# Minibinder design against a Branchiostoma C-type lectin

The target is the C-type lectin domain family 3 member A homolog from Branchiostoma.

Target sequence: MKLRETCYKIFYNMKTFYQAGAACRGSAQGGTLAMPRDSETNDFLRAKLNGVYRYFWFGLTYLHREGRSIWIDGTPLSPDKFNAYDLGKPDNQGDCVAYCTSTKIPMWGNGPCLWRAPYICQIIPGQG

Starting minibinder sequence: SNMTREELEALADRRLAEALQEFLRQEGLTPEEYESILNAANSDEAERAQAKLQQRQSDAKKEVIAIYKEAEALN

Co-folded model of the target and the binder:
Amino acid sequence: MKLRETCYKIFYNMKTFYQAGAACRGSAQGGTLAMPRDSETNDFLRAKLNGVYRYFWFGLTYLHREGRSIWIDGTPLSPDKFNAYDLGKPDNQGDCVAYCTSTKIPMWGNGPCLWRAPYICQIIPGQG
Amino acid sequence: SNMTREELEALADRRLAEALQEFLRQEGLTPEEYESILNAANSDEAERAQAKLQQRQSDAKKEVIAIYKEAEALN
């Protein structure tokens, strides 16, 4: 799947957040968990999710002790930036963020990082 | 630690596998039975099984997460 200059792939072999990150790095040069930073990317990805699976990891963490969301590239998710957290999220249920398909339109929810789930990788071709 | 990121990730993976093996022993499940439950695509049974694992292995979970976070810091 491609949006603009970024390629995305959904993997259904269930992994923890950390194992999914390592798998994305190993699957392609420059691979990472997906980082949907705007509504267009978010809508593109969530339209592709197979709703038989309830959770899909992507590259966002929530530091609940600090009340901060951090993309896996280290960039903070500032309060004035796009997010798609569901009502009442993020909370103290866990430090890792996934799409949750329990709603008609998948939203972001945080949960336990050792939970095994499908995951979404991205690459930007030529990013080395 | 003096370990590389990959070595730390492998250590965390091993600790997680050990905790899972102990959980499966306590539940009377083979690894194959557990994978079959998980591969039922986030069914209620799969969710219940994963929630039970998370509850039961809280101390091992903290250790494993700490190792993964150390690995991330070496990025």

All structures and changes in binding are computational predictions, with no measurement to confirm them.

Trial 1. The starting design, the first template, receives E9Q/L38N. Binder E9 forms a salt bridge with target R25, and binder L38 rests against target R116. Adding these mutations should make binding far weaker. No reliable bound arrangement emerges, so new contacts cannot be assigned. Losing the charge pair, the nonpolar packing or both could be responsible.

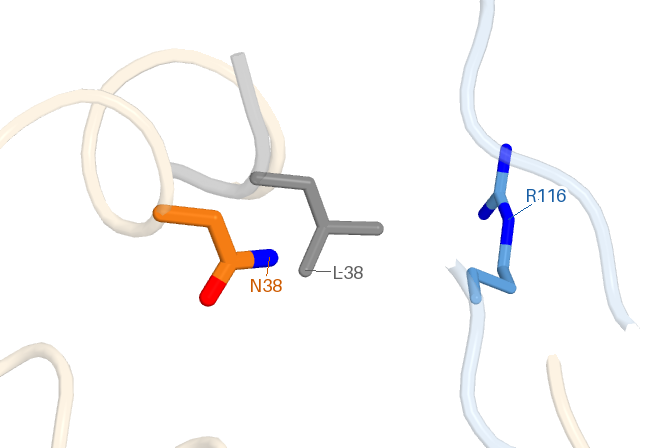
Binder L38N near target R116, overlaid on the template's pose, with the old side chain gray, the new one orange and the target blue. Dashes in these pictures mark polar contacts in a single prediction; the description keeps to bonds found in a majority of the models.

Trial 2. E9L/L38P/I65N changes the same partners of target R25 and R116, plus binder I65, which lies against target Y18 and L114. With these mutations, the modelled association deteriorates sharply, and the template stays. The binder's placement becomes uncertain. Leucine cannot form a salt bridge, proline may distort helix 2, and asparagine is probably a poor match for a hydrophobic patch.

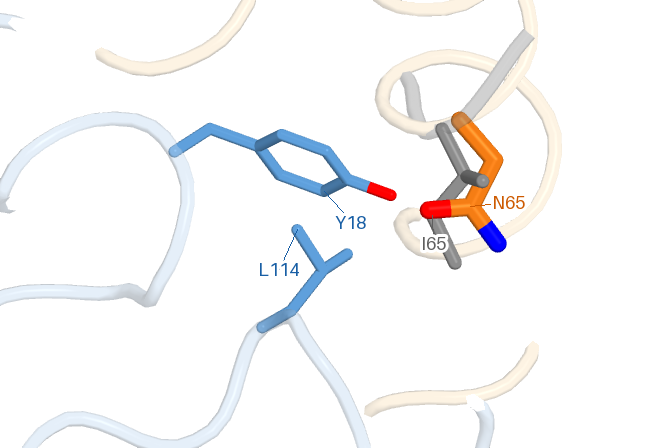
Binder I65N, overlaid on the template's pose, beside target Y18 and L114.

Trial 3. E9W/N42D/K69R replaces the binder's salt-bridge partners for target R25 (E9) and D95 (K69), along with N42, a loop residue with no stable contact. Relative to the template, predicted binding deteriorates greatly, and the set is dropped. Again there is no dependable pose. Every variant so far removes E9, which suggests that its charge matters, but none changes it alone.

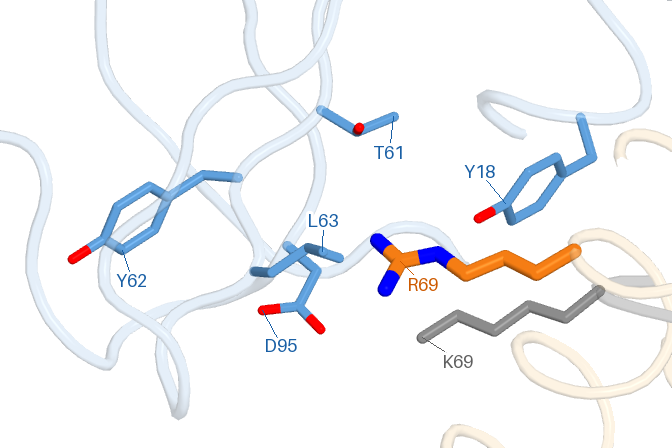
Binder K69R with target Y18, T61, Y62, L63 and D95.

Trial 4. N39H/S58P alters binder N39, which grazes target M14, and binder S58, which makes no lasting contact. The pair is predicted to benefit binding and enters the template. H39 sits against target M14 and Y53 and hydrogen-bonds to Y53, while binder Q54 loses its packing on target W115. A ring offering both surface and a polar group plausibly suits this site. Proline may also contribute by stiffening the start of helix 4.

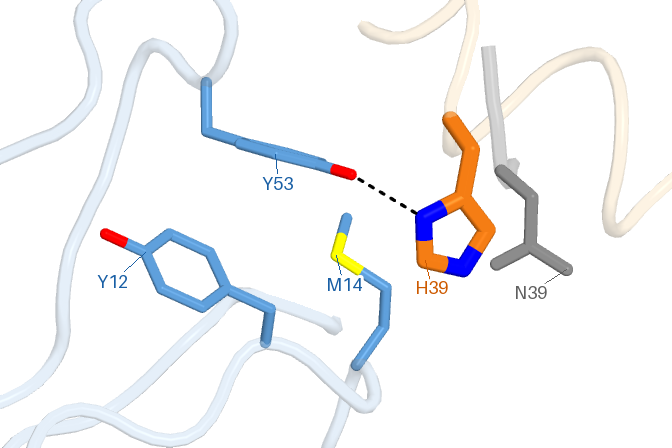
Binder N39H with target Y12, M14 and Y53.

Trial 5. The binder is changed by D13S/Q50K/Y68H. D13 hydrogen-bonds to target Q19, Q50 contacts target W115 and R116 and bonds to the R116 backbone, and Y68 lies against target Y18 and L114. The predicted outcome is a steep decline, so the template stands. The variant cannot be placed with confidence, perhaps because contacts on three helices are disturbed together.

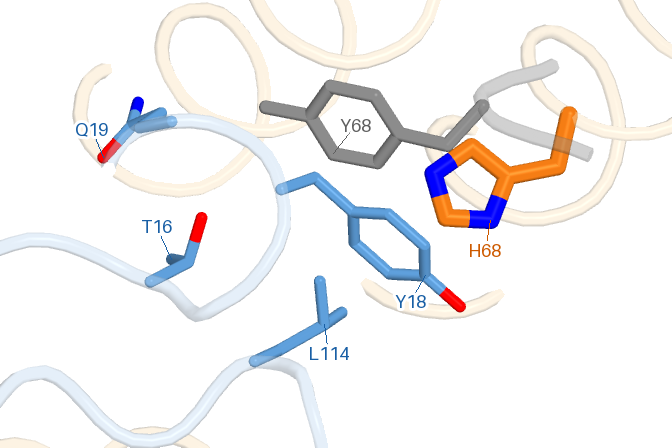
Binder Y68H, overlaid on the template's pose, with target T16, Y18, Q19 and L114.

Trial 6. E35S/L38G shortens two binder side chains that meet target R116, E35 through a salt bridge and L38 through packing. When these go in, predicted affinity falls, and neither is kept. S35 has no stable contact, G38 only brushes R116, and binder H39 loses its hold on target M14 and Y53. Gripping R116 may help seat helix 2, and glycine may also loosen the helix itself.

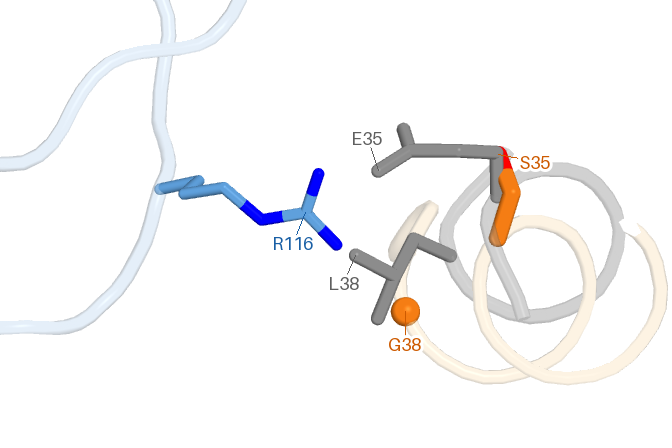
Binder L38G and E35S near target R116, with the old binder overlaid on the new pose.

Trial 7. A40K/A51G changes binder A40, which skims target V52, and binder A51, which rests on target W115. Adding the pair should make binding about the same, so the template is retained. K40 still only skims V52, and G51 keeps just a marginal contact with W115. The methyl group at position 51 appears dispensable in this combination.

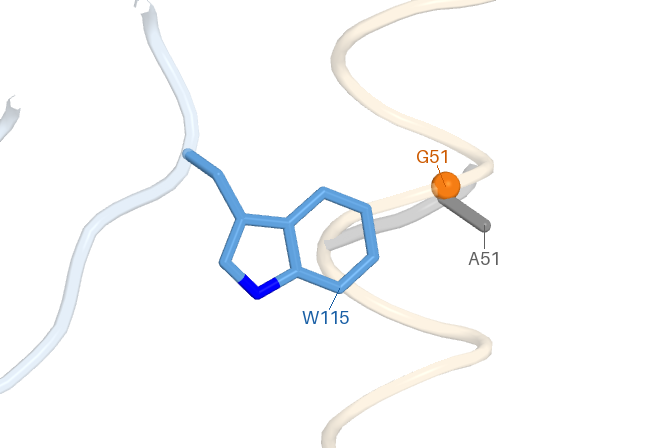
Binder A51G beside target W115.

Trial 8. Y34W/I65V replaces binder Y34, at the fringe of target R116, and binder I65, which in this template contacts target L114. With these mutations, the modelled association seems to hold, and the template stays. W34 remains marginal, V65 still reaches L114, and binder S43 gains a hydrogen bond to the backbone of target V52. Both swaps conserve side-chain character, which probably explains the tolerance.

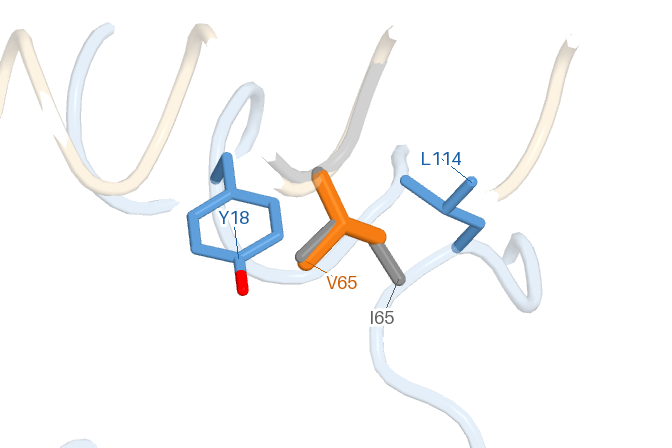
Binder I65V with target Y18 and L114.

Trial 9. M3L/A49V/K61F changes two binder residues without stable contacts, plus K61, which leans on target L114. Relative to the template, predicted binding improves, and all three are carried forward. F61 packs against L114, L3 and V49 stay off the interface, and binder Q54 gains a hydrogen bond to target W115. An aromatic ring plausibly suits leucine better than a charged lysine does, although K61F is not tested alone.

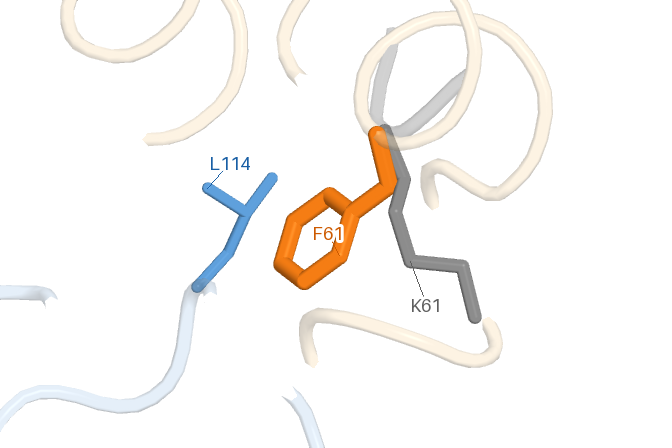
Binder K61F beside target L114.

Trial 10. Q57K/L74A alters two binder loop residues, neither in steady contact with the target. For binding, the pair is predicted to be inconsequential, and it is not adopted. K57 and A74 likewise find no partner, consistent with positions outside the interface.

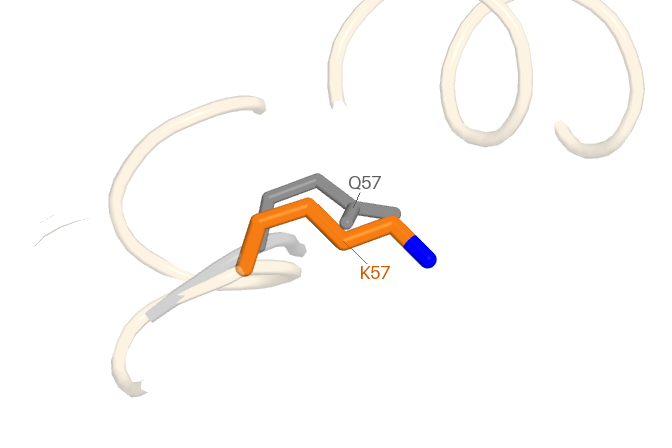
Binder Q57K, with no target residue near enough to draw.

Trial 11. The change is R5K/E47K/A51E. Binder R5 sits near the like-charged target R25, and binder A51 rests on target W115. Binder E47 forms a salt bridge with target R54, hydrogen-bonds to target Y55, and lies against Y55 and W115. The computed outcome is a decline, leaving the template in place. K5 remains near R25, and K47 and E51 touch W115, but position 47 loses R54 and Y55. Binder N42 gains backbone hydrogen bonds with target V52 and R54, while binder S43 stops packing against R54. Charge reversal beside R54 is a likely cause, though a carboxylate against W115 may also cost something.

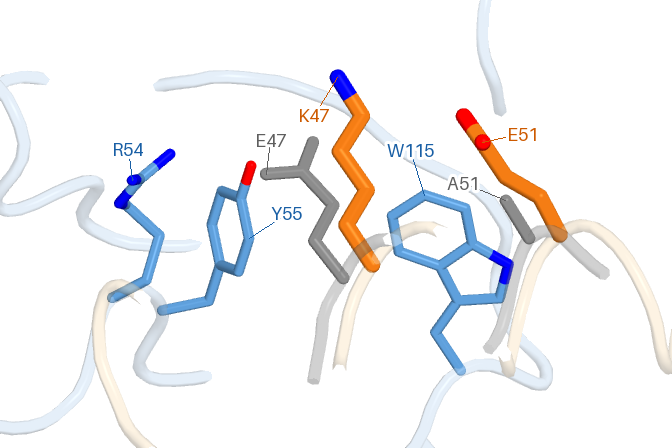
Binder E47K and A51E with target R54, Y55 and W115.

Trial 12. L53F/L74A changes a residue in binder helix 3 and one near the C terminus, neither with a lasting target contact. When these go in, predicted affinity rises, and the variant becomes the template. Neither new residue engages the target, and binder E72 loses its contact with target Y18. The contacts do not explain the gain.

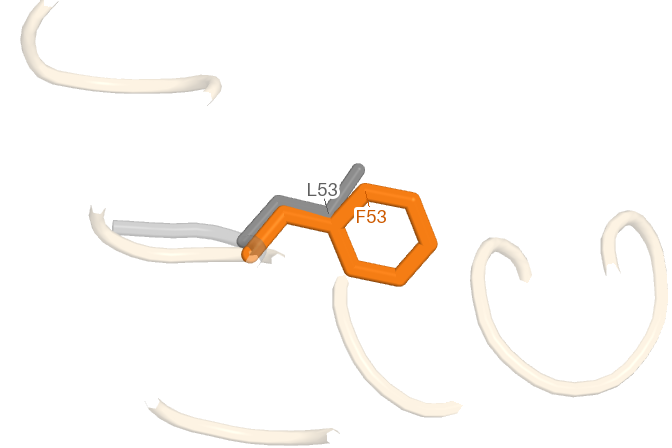
Binder L53F, with no target residue near enough to draw.

Trial 13. L38A/Q50I replaces binder L38, now against target M14 and R116, and binder Q50, which lies on target W115 and bonds to the R116 backbone. Adding these should make binding far weaker, so they are discarded. A38 scarcely reaches its partners, and I50 keeps W115 but cannot make the side-chain hydrogen bond. Binder A41 picks up target Y53, but binder H39 loses its bond to Y53, and binder A51 and Q54 no longer pack against target W115 and P112, respectively. Lost bulk and lost hydrogen bonding may together unsettle helices 2 and 3.

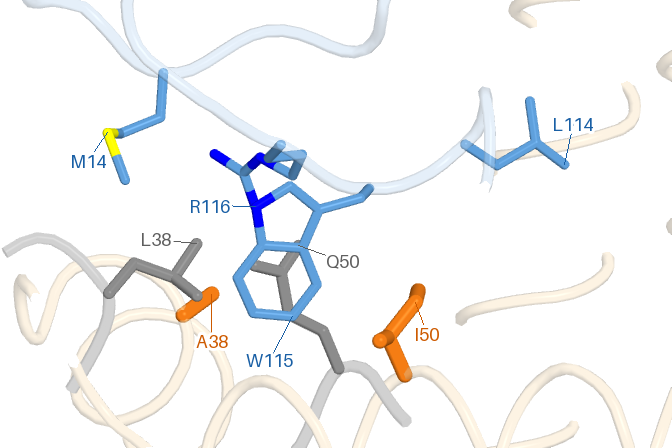
Binder Q50I and L38A with target M14, L114, W115 and R116.

Trial 14. F61I/Y68N removes two rings from binder helix 4, where both contact target L114 and Y68 also meets target Y18. With this pair, the modelled association deteriorates sharply, and the template is kept. The binder shifts: I61 just grazes target V52, while N68 lies against target R54 and hydrogen-bonds to it and to the backbone of target G51. Binder E47 and A51 lose target W115, and binder Q54 loses target P112. The hydrophobic cluster around L114 probably sets the binder's orientation, and the new polar contacts do not appear to replace it.

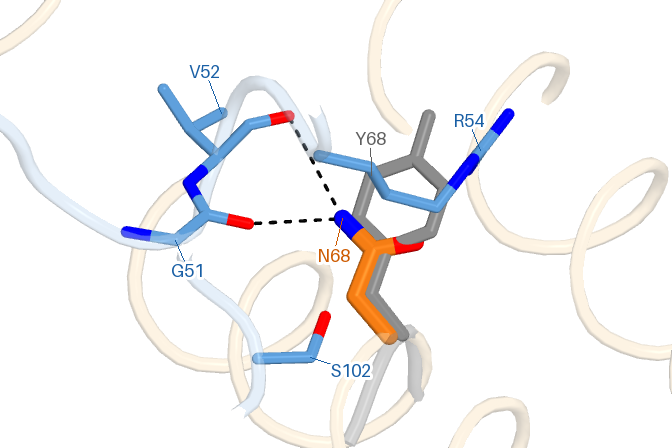
Binder Y68N with target G51, V52, R54 and S102, the old binder overlaid on the new pose.

Trial 15. H39Q/Q57Y changes binder H39, which contacts target M14 and bonds to target Y53, and binder Q57, which has no steady partner. Relative to the template, predicted binding persists about unchanged, and the pair is not carried forward. Q39 reproduces both contacts, while Y57 makes none that last. Position 39 seems to need reach and a hydrogen-bonding group more than a ring.

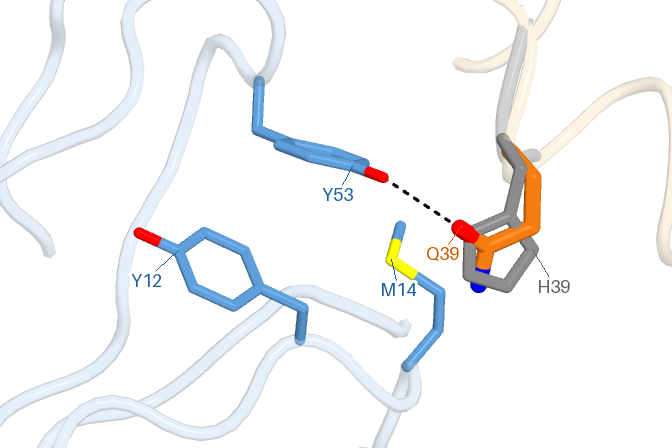
Binder H39Q with target Y12, M14 and Y53.

Trial 16. D13Y/L16D/H39Q again replaces the partner of target M14 and Y53. It also changes binder D13, which bonds to target Q19, and binder L16, which lightly touches target T16, Q19 and L114. The set is predicted to be very harmful to binding and is dropped. Y13 rests on Q19 without the hydrogen bond, D16 forms a salt bridge with target R116, and Q39 keeps only M14. Since H39Q is tolerated in trial 15, the two helix 1 mutations are the likelier cause, despite the new charge pair.

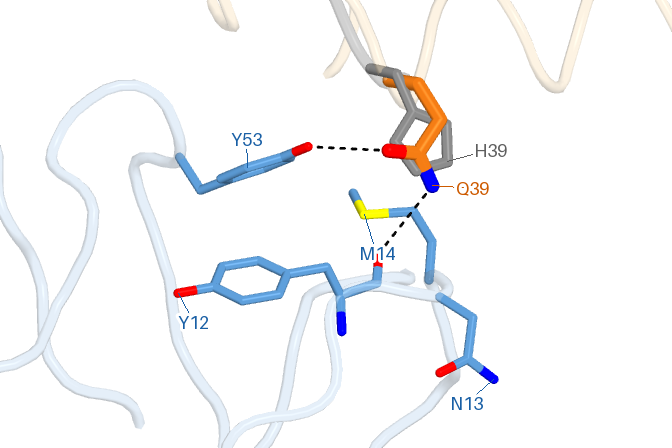
Binder H39Q with target Y12, N13, M14 and Y53.

The best design is the template from trial 12, which carries M3L/N39H/A49V/L53F/S58P/K61F/L74A. It is predicted to bind far better than the starting design, with a confidently modelled interface.

Final sequence: SNLTREELEALADRRLAEALQEFLRQEGLTPEEYESILHAANSDEAERVQAKFQQRQPDAFKEVIAIYKEAEAAN

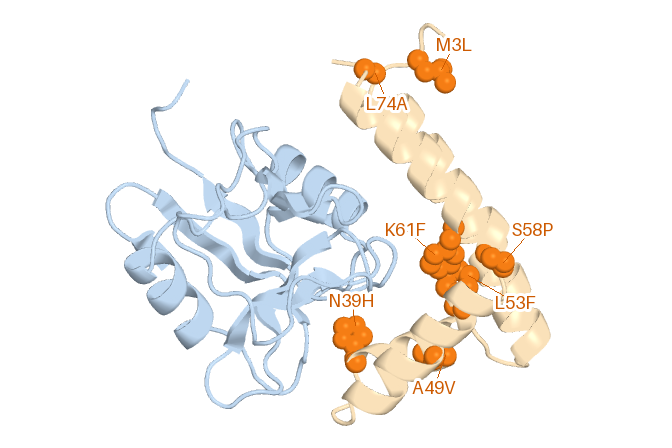
The final complex, with the target pale blue, the binder pale orange and side chains that differ from the start as orange spheres.

The predictions favor a hydrophobic face on binder helix 4, where F61, V64, I65 and Y68 gather around target L114 and Y68 reaches target Y18. Aromatic side chains appear to suit 61 and 68, and valine is tolerated at 65. Helix 2 does best with leucine at 38, against target M14 and R116, and histidine or glutamine at 39, bonding to target Y53.

They also favor acids facing the target's arginines: binder E9 for R25, E35 for R116, and D44 and E47 for R54. Binder D13 and Q50 supply hydrogen bonds to target Q19 and the R116 backbone.

The changes to avoid are removing or reversing the acidic charges, shrinking position 38 or making it polar or proline, giving up the hydrogen bonds at 13 and 50, and placing asparagine against target L114. Mutations are always tried in groups, so each of these preferences is an inference. A new polar contact does not ensure better predicted binding, and positions away from the interface can also matter.